Designing a minibinder for immunity protein 10

Water is easily displaced from a greasy side chain, but a buried charge or backbone group needs a new hydrogen-bonding partner. A binder faces both situations on immunity protein 10, from a polymorphic toxin system of Pseudomonadota, where methionine, leucine and tyrosine lie among charged residues and exposed backbone. All structures and binding changes here come from a computational model of the interface, and none is measured.

The target sequence is MSMVFGGYIVDADGYRHQLEAIMDPEELDVRGVLTSIGKGSGVIKMRCESESEGRPYELALYVESESFFLMLSEYDKDGEHVVRAMTDLNSKNELVSILGEMYPARAVTHDVEIVCSIFIEFARSGNVSVDIMA

The 90-residue starting minibinder is FRELVEAVSRVLKAPVTAEQDGDGIRHIASGDILVYHPINPEEVRVRLIAVDPSGEVRVGERSSPIEPSKSRVEQVEEILRRLKARVLGN

Here is the predicted structure of the unmutated complex.
């Protein structure tokens, strides 16, 4: 099973800078990229290169100024595309802007360590606990 | 743009507030429902984000190849109807 870890950052002038893709990333690769971008802006993705029915194929992160929105994409048993996200029921029902788009605050985390742990779990197992992302 | 907003309002069966991004929709809201349709030369992509009555965030995203025989508004409406059914159960 091969994982590809990459994405792009958005600099202060609004230009996208493609990150060099990392094949089969290790924990230090994940932490390095995510810690580096956490105070900036960008889109980071990890994709499983192996097709596997009934399990996730991509974990995506949209980040702006320590606001992190995660999407976990998979195919269900019928082959339909399904997206999983985080929910924090303790957060207010309000909106947060990330990269010019609005997201429910309940789906946004501000803790880069949570983001790192989720990406590391995905890199190791090809999935994320439903208790974390439903 | 106007036709696209009307199509989304029709699918959601609710008045909506929309922010335009070129010919697409950056953000459209109706209560706890958000719809995004970014302009993309290779596909028609739609994302739906909702907070359900229990307070949980539900997300759906779907894209289709551009079909020359259909308008973009028709394709968005078709995708959004499927997303609404999957994400909201109706």
């Amino acid at each position: 099973m091969s994982m590809v870890f990459g994405g792009y950052i958005v600099d202060a002038d609004g230009y996208r800078h493609q990150l060099e893709a990392i094949m089969d990333p290790e924990e230090l690769d994940v932490r390095g990229v995510l810690t580096s971008i956490g105070k900036g802006s960008g889109v980071i993705k990890m994709r499983c290169e192996s097709e596997s029915e009934g399990r996730p194929y991509e974990l995506a992160l949209y980040v702006e100024s320590e606001s992190f929105f995660l999407m976990l994409s998979e195919y269900d048993k019928d082959g339909e595309h399904v997206v999983r996200a985080m929910t924090d029921l303790n957060s207010k029902n309000e909106l947060v802007s990330i990269l010019g788009e609005m997201y429910p605050a309940r789906a946004v985390t501000h803790d880069v360590e949570i983001v790192c742990s989720i990406f590391i779990e995905f890199a190791r197992s090809g999935n994320v606990s439903v208790d974390i992302m439903a | 743009f106007r036709e696209l907003v009307e199509a989304v309002s029709r699918v959601l069966k609710a008045p909506v507030t929309a922010e335009q991004d070129g010919d697409g929709i950056r953000h459209i809201a109706s209560g706890d429902i958000l719809v995004y349709h970014p302009i993309n030369p290779e596909e028609v992509r739609v994302r739906l984000i909702a907070v359900d009555p229990s307070g949980e965030v539900r997300v759906g995203e779907r894209s289709s190849p551009i079909e020359p025989s259909k308008s973009r508004v028709e394709q968005v409406e078709e995708i959004l109807r499927r997303l609404k059914a999957r994400v909201l159960g109706n």

The binder's L34, I49 and V51 cover a patch formed by the target's L95, Y103 and P104. Its fifth strand, including G55, V57 and E61, uses its backbone to hydrogen-bond to the target. Each trial alters the best binder so far, called the parent sequence, and every change is to a binder residue.

Does G31→V, in a loop with no lasting target contact, weaken or strengthen the predicted grip? It weakens it, and the model finds no reliable way to dock the variant. Glycine can adopt backbone angles that branched valine resists, so the loop may depend on that freedom.

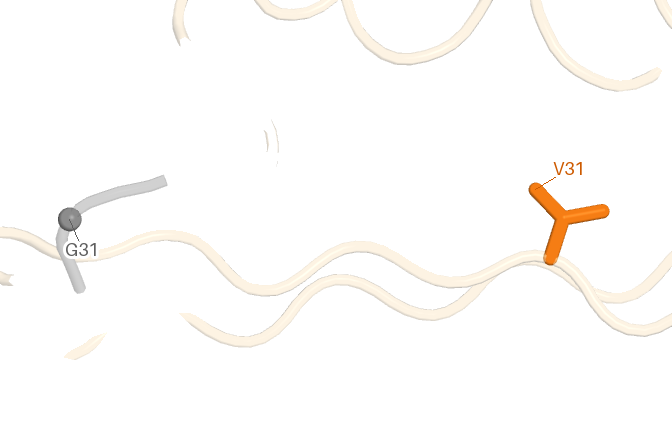
G31→V overlaid on the parent's pose, with no target residue near enough to draw; close-ups show old side chains in gray, new ones in orange and target residues in blue. Dashes in these pictures mark polar contacts in a single prediction; the text follows the consensus of the predictions, so the two can differ.

What affinity change is expected from G24→T, G31→V and Y36→H together? Neither glycine holds the target, while Y36, on the third strand, rests against the target's E101 and M102 and hydrogen-bonds to the M102 backbone. A decrease is predicted, again without a trustworthy pose. G31→V could account for it, so we learn little about its companions.

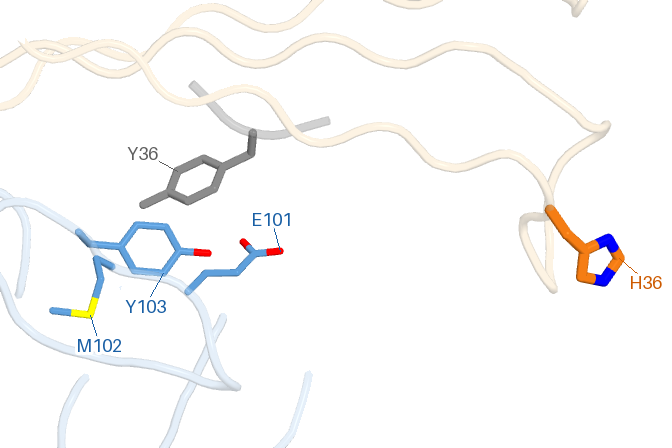
Y36→H overlaid on the parent's pose, near the target's E101, M102 and Y103.

Is the combination R26→K, G55→L and E61→R predicted to enhance affinity, reduce it or leave it alone? R26 grazes the target's G100 and E101, while the backbones of G55 and E61 bond to its R106 and H81, respectively. It reduces predicted affinity, and the binder's placement becomes uncertain. Leucine may crowd the close approach to R106, though the three effects cannot be separated.

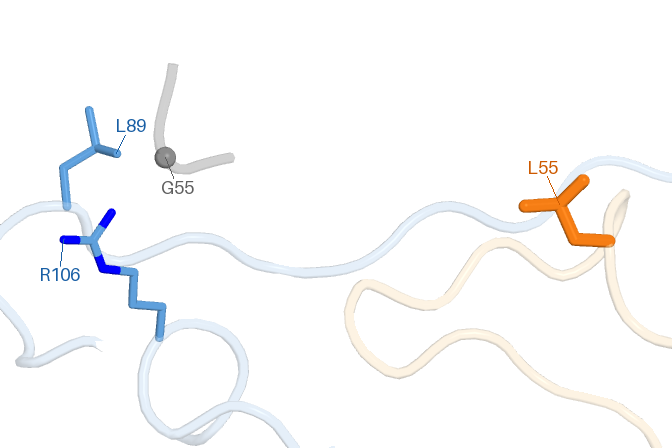
G55→L overlaid on the parent's pose, near the target's L89 and R106.

Would Y36→H alone, replacing the tyrosine against the target's E101 and M102, be a step backward? No, it is a predicted step forward, and the variant becomes the parent sequence. Histidine keeps the hydrogen bond to the M102 backbone and lies against E101 and Y103. A smaller polar ring probably fits better beside the glutamate while still satisfying the backbone. A useful change can evidently hide in a losing combination.

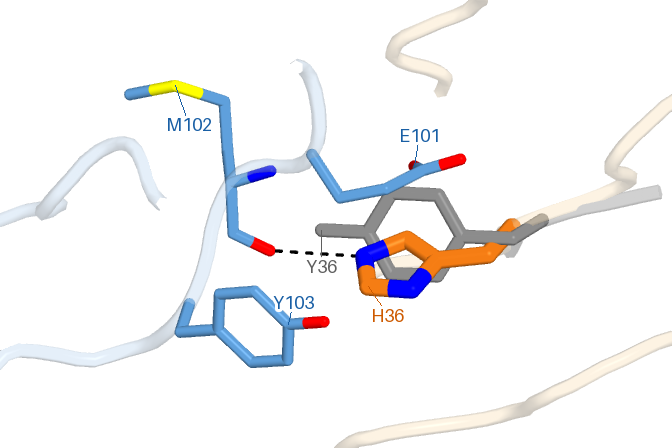
Y36→H with the target's E101, M102 and Y103.

Do P38→Y, G55→I and E61→D loosen or tighten the modelled grip? P38 brushes the target's E101, G55 bonds to R106, and E61 lies against M71 while its backbone bonds to H81. They loosen it greatly in the model, leaving no dependable pose. Bulk at binder position 55 is again a suspect, and the shorter aspartate may also reach M71 less well.

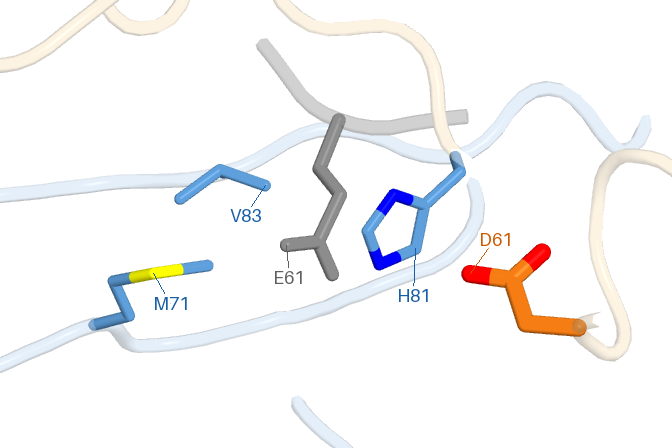
E61→D overlaid on the parent's pose, near the target's M71, H81 and V83.

What should we expect of affinity with D23→G, G24→T and P38→R? The first two positions have no stable target contact, and P38 only skims the target's E101. An increase is predicted, and all three changes are kept. The contacts hardly explain it: G23 and T24 stay free, R38 still only skims E101, and the binder's E61 loses its bond to H81. Arginine may offer a favorable charge near E101, and threonine generally suits a strand better than glycine.

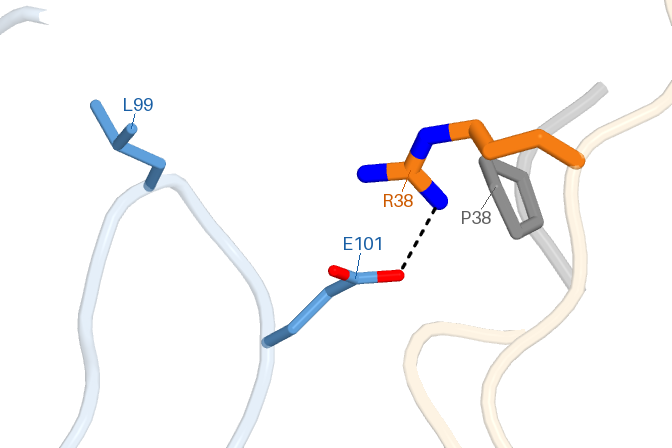
P38→R with the target's L99 and E101.

How would you classify E19→T, G31→V and N90→Q, all at loop positions with no persistent target contact? They are predicted to reduce affinity sharply. V31 now rests on the target's N93 and L95, and the binder's I28 and L34 gain packing, while T19 and Q90 remain free. However, the binder's H27 leaves the target's M102, and G55 loses its bond to R106. The new packing may come at the cost of the fit elsewhere.

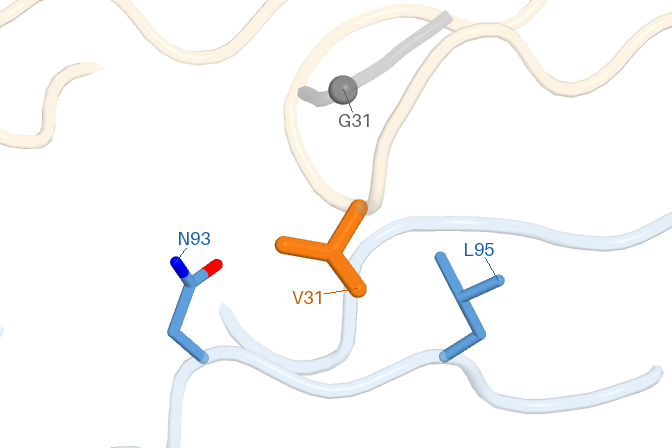
G31→V near the target's N93 and L95, with the parent overlaid on the variant's pose.

Would I39→S, E56→R and R62→E set the binder back? I39 has no regular target contact, E56 lightly touches the target's T87 and L89, and R62 forms a salt bridge with its E80. No, predicted binding improves, and all three enter the parent sequence. S39 and E62 hold nothing on the target, and R56 only grazes T87 and A134. Elsewhere, the binder's T24 now packs against the target's M102 and bonds to its backbone, and R26 meets L95, while H27 leaves M102. This rearrangement may outweigh the lost salt bridge, but no single change can claim the credit.

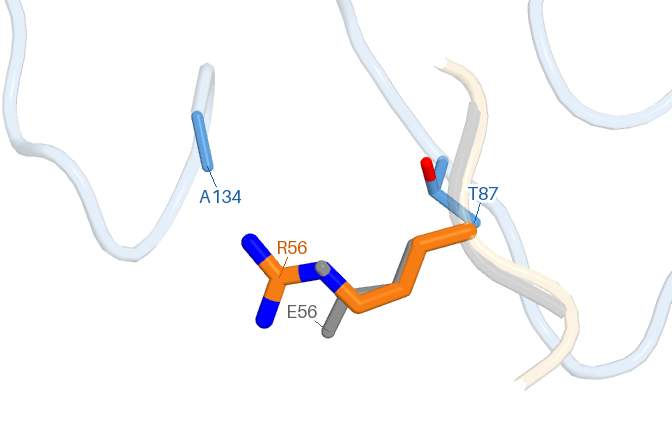
E56→R with the target's T87 and A134.

Does A85→R, on the binder's second helix and without a firm target contact, weaken or strengthen the grip? Neither, as the predicted grip is essentially unchanged, and the parent sequence stays. The arginine finds no partner either. The binder's R26 slips off the target's L95, which suggests that this contact matters little.

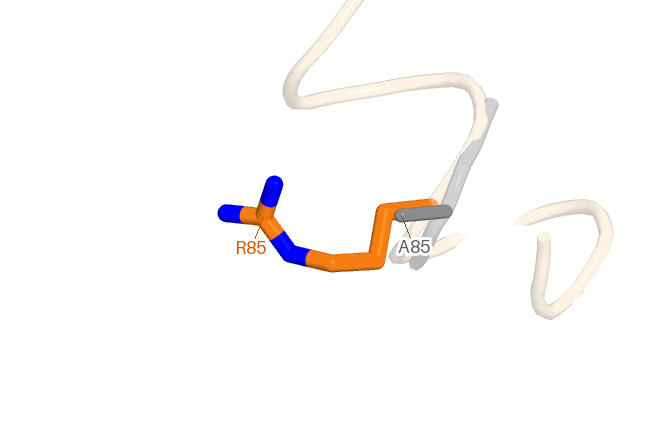
The binder's A85→R, with no target residue near enough to draw.

What is the expected affinity change for G31→V, R56→E and S63→R? G31 and S63 make no lasting target contact, and R56 brushes the target's T87 and A134. A large decrease is predicted, with no convincing pose. Given its history, the valine is the likeliest cause, but the other two changes remain unresolved.

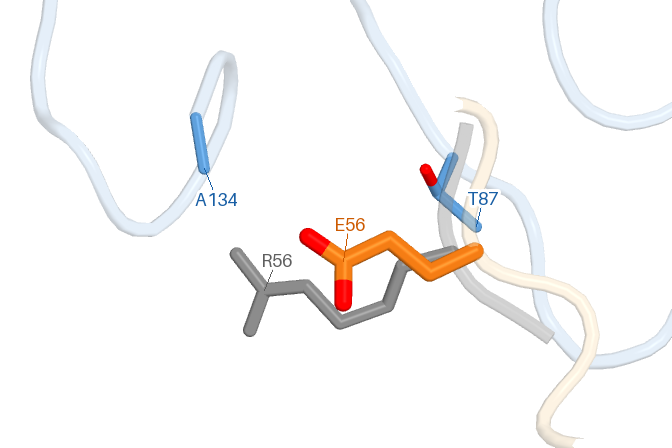
R56→E overlaid on the parent's pose, near the target's T87 and A134.

Are D21→N, G31→V and A85→R together enhancing, reducing or neutral? Of the old residues, only D21, in a loop, reaches the target, just grazing G100. They strongly reduce predicted affinity. N21 and R85 have no steady partner, V31 meets the target's N93 and L95, and the binder's T24 loses both its packing and its hydrogen bond at M102. Since A85→R was neutral alone, suspicion falls on the loop changes.

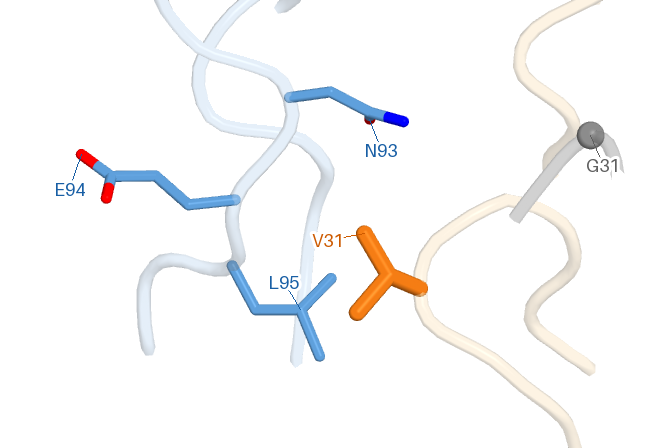
G31→V near the target's N93, E94 and L95, with the parent overlaid on the variant's pose.

Would G31→V by itself be a step backward in this parent sequence, where the glycine still has no settled target contact? Yes, predicted binding worsens greatly. Valine packs against the target's N93, E94 and L95, and the binder gains contacts from V57 to P104 and from R86 to the H81 backbone. Yet its T24 lets go of M102, and its R26 of L95. Valine alone is thus enough for a large loss, perhaps because it reshapes the loop or shifts the binder. Added contacts need not mean a better fit.

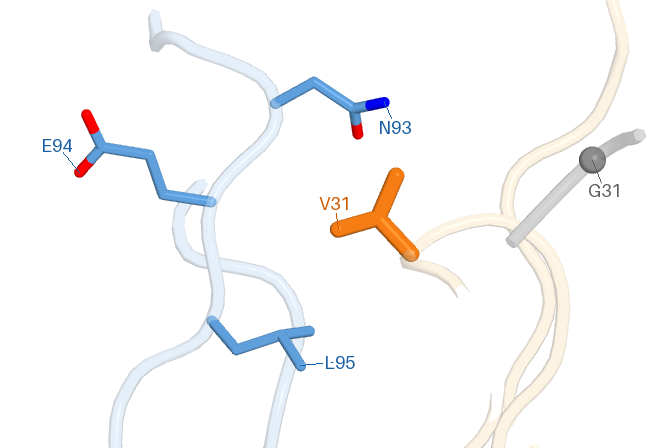
G31→V alone beside the target's N93, E94 and L95, with the parent overlaid on the variant's pose.

Do G22→N, G55→W and R56→K weaken or strengthen the grip? G22 shares a backbone-to-backbone hydrogen bond with the target's G100, G55 bonds to R106, and R56 skims T87 and A134. They are predicted to weaken it severely, and no pose can be trusted. Both glycines sit where the backbone comes close to the target, so added side chains, especially tryptophan, may not fit.

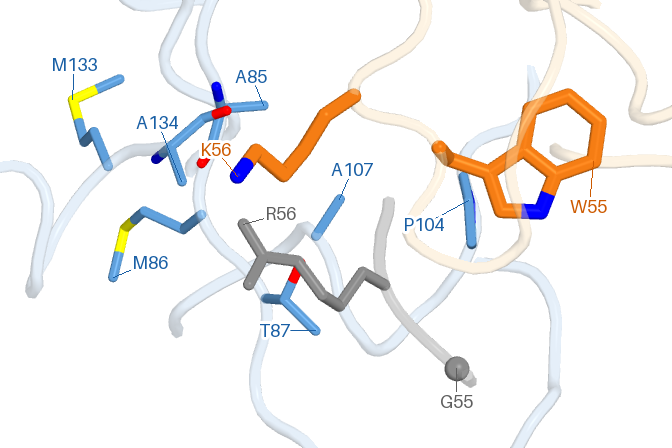
G55→W and R56→K overlaid on the parent's pose, near target residues including T87, P104, A107 and A134.

What happens to expected affinity with R58→T, which replaces a fifth-strand arginine in light contact with the target's A134? It decreases. Threonine makes no steady target contact. The binder's R26 moves from the target's L95 to G100, and H27 replaces T24 against M102, with T24's hydrogen bond lost. A134 ends the target chain, so the arginine may have been attracted to its terminal carboxylate, although no such salt bridge is seen.

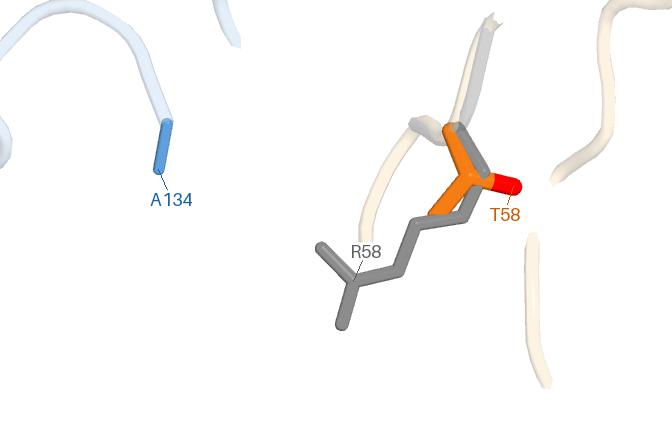
R58→T with the target's A134.

Would you class D21→N, G31→V and R56→E as enhancing, reducing or neutral? D21 brushes the target's G100, G31 has no stable partner, and R56 grazes T87 and A134. The prediction is a steep reduction in affinity, without a reliable pose. G31→V does comparable harm alone, so the other two changes cannot be judged.

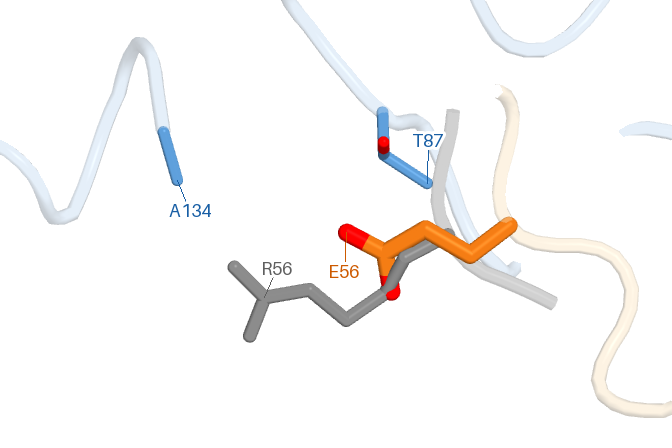
R56→E near the target's T87 and A134, with the variant overlaid on the parent's pose.

Would S63→R alone, at a fifth-strand position with no regular target contact, be a step backward? No, the model predicts a step forward, and the change is kept. The new arginine lies near the target's K45, a like charge that ought to repel it, so this contact does not explain the gain.

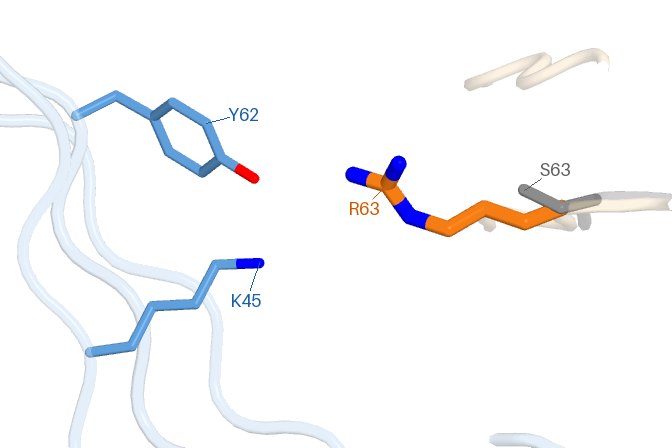
S63→R with the target's K45 and Y62.

This last variant is the best overall, with a confidently modelled interface and predicted binding far better than at the start. It carries D23→G, G24→T, Y36→H, P38→R, I39→S, E56→R, R62→E and S63→R.

The final sequence is FRELVEAVSRVLKAPVTAEQDGGTIRHIASGDILVHHRSNPEEVRVRLIAVDPSGRVRVGEERSPIEPSKSRVEQVEEILRRLKARVLGN

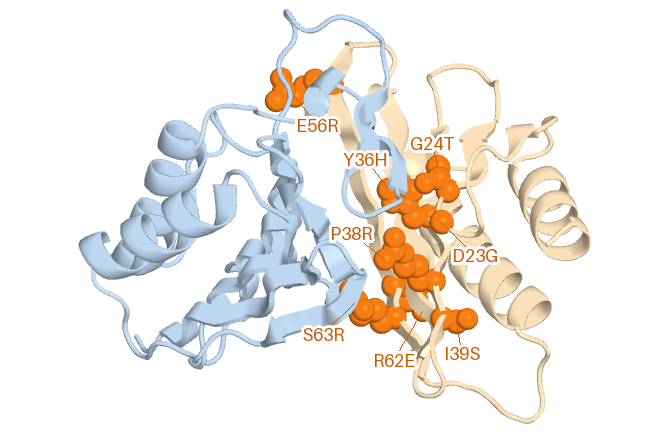
The final complex, with the target in pale blue, the binder in pale orange and the side chains that differ from the start as orange spheres.

What, then, does this target want? The predictions favor a binder with nonpolar side chains at 34, 49 and 51 over the target's L95, Y103 and P104, and with valines at 57 and 59 against its A107 and V83, though these positions were never varied. The target's M102 backbone is met by small polar side chains, the binder's T24 and H36, with histidine preferred to tyrosine. The target's E101 pairs with binder arginines at 38, 45 and 47. Along the fifth strand, the backbones of G55, V57 and E61 bond to the target's R106, T87 and H81.

The predictions also favor arginine over threonine at binder position 58 and over serine at 63, while the salt bridge from 62 appears dispensable. They argue most clearly against valine at 31, even where it adds packing. Bulky residues at 55 also seem best avoided, although they were only tried alongside other changes.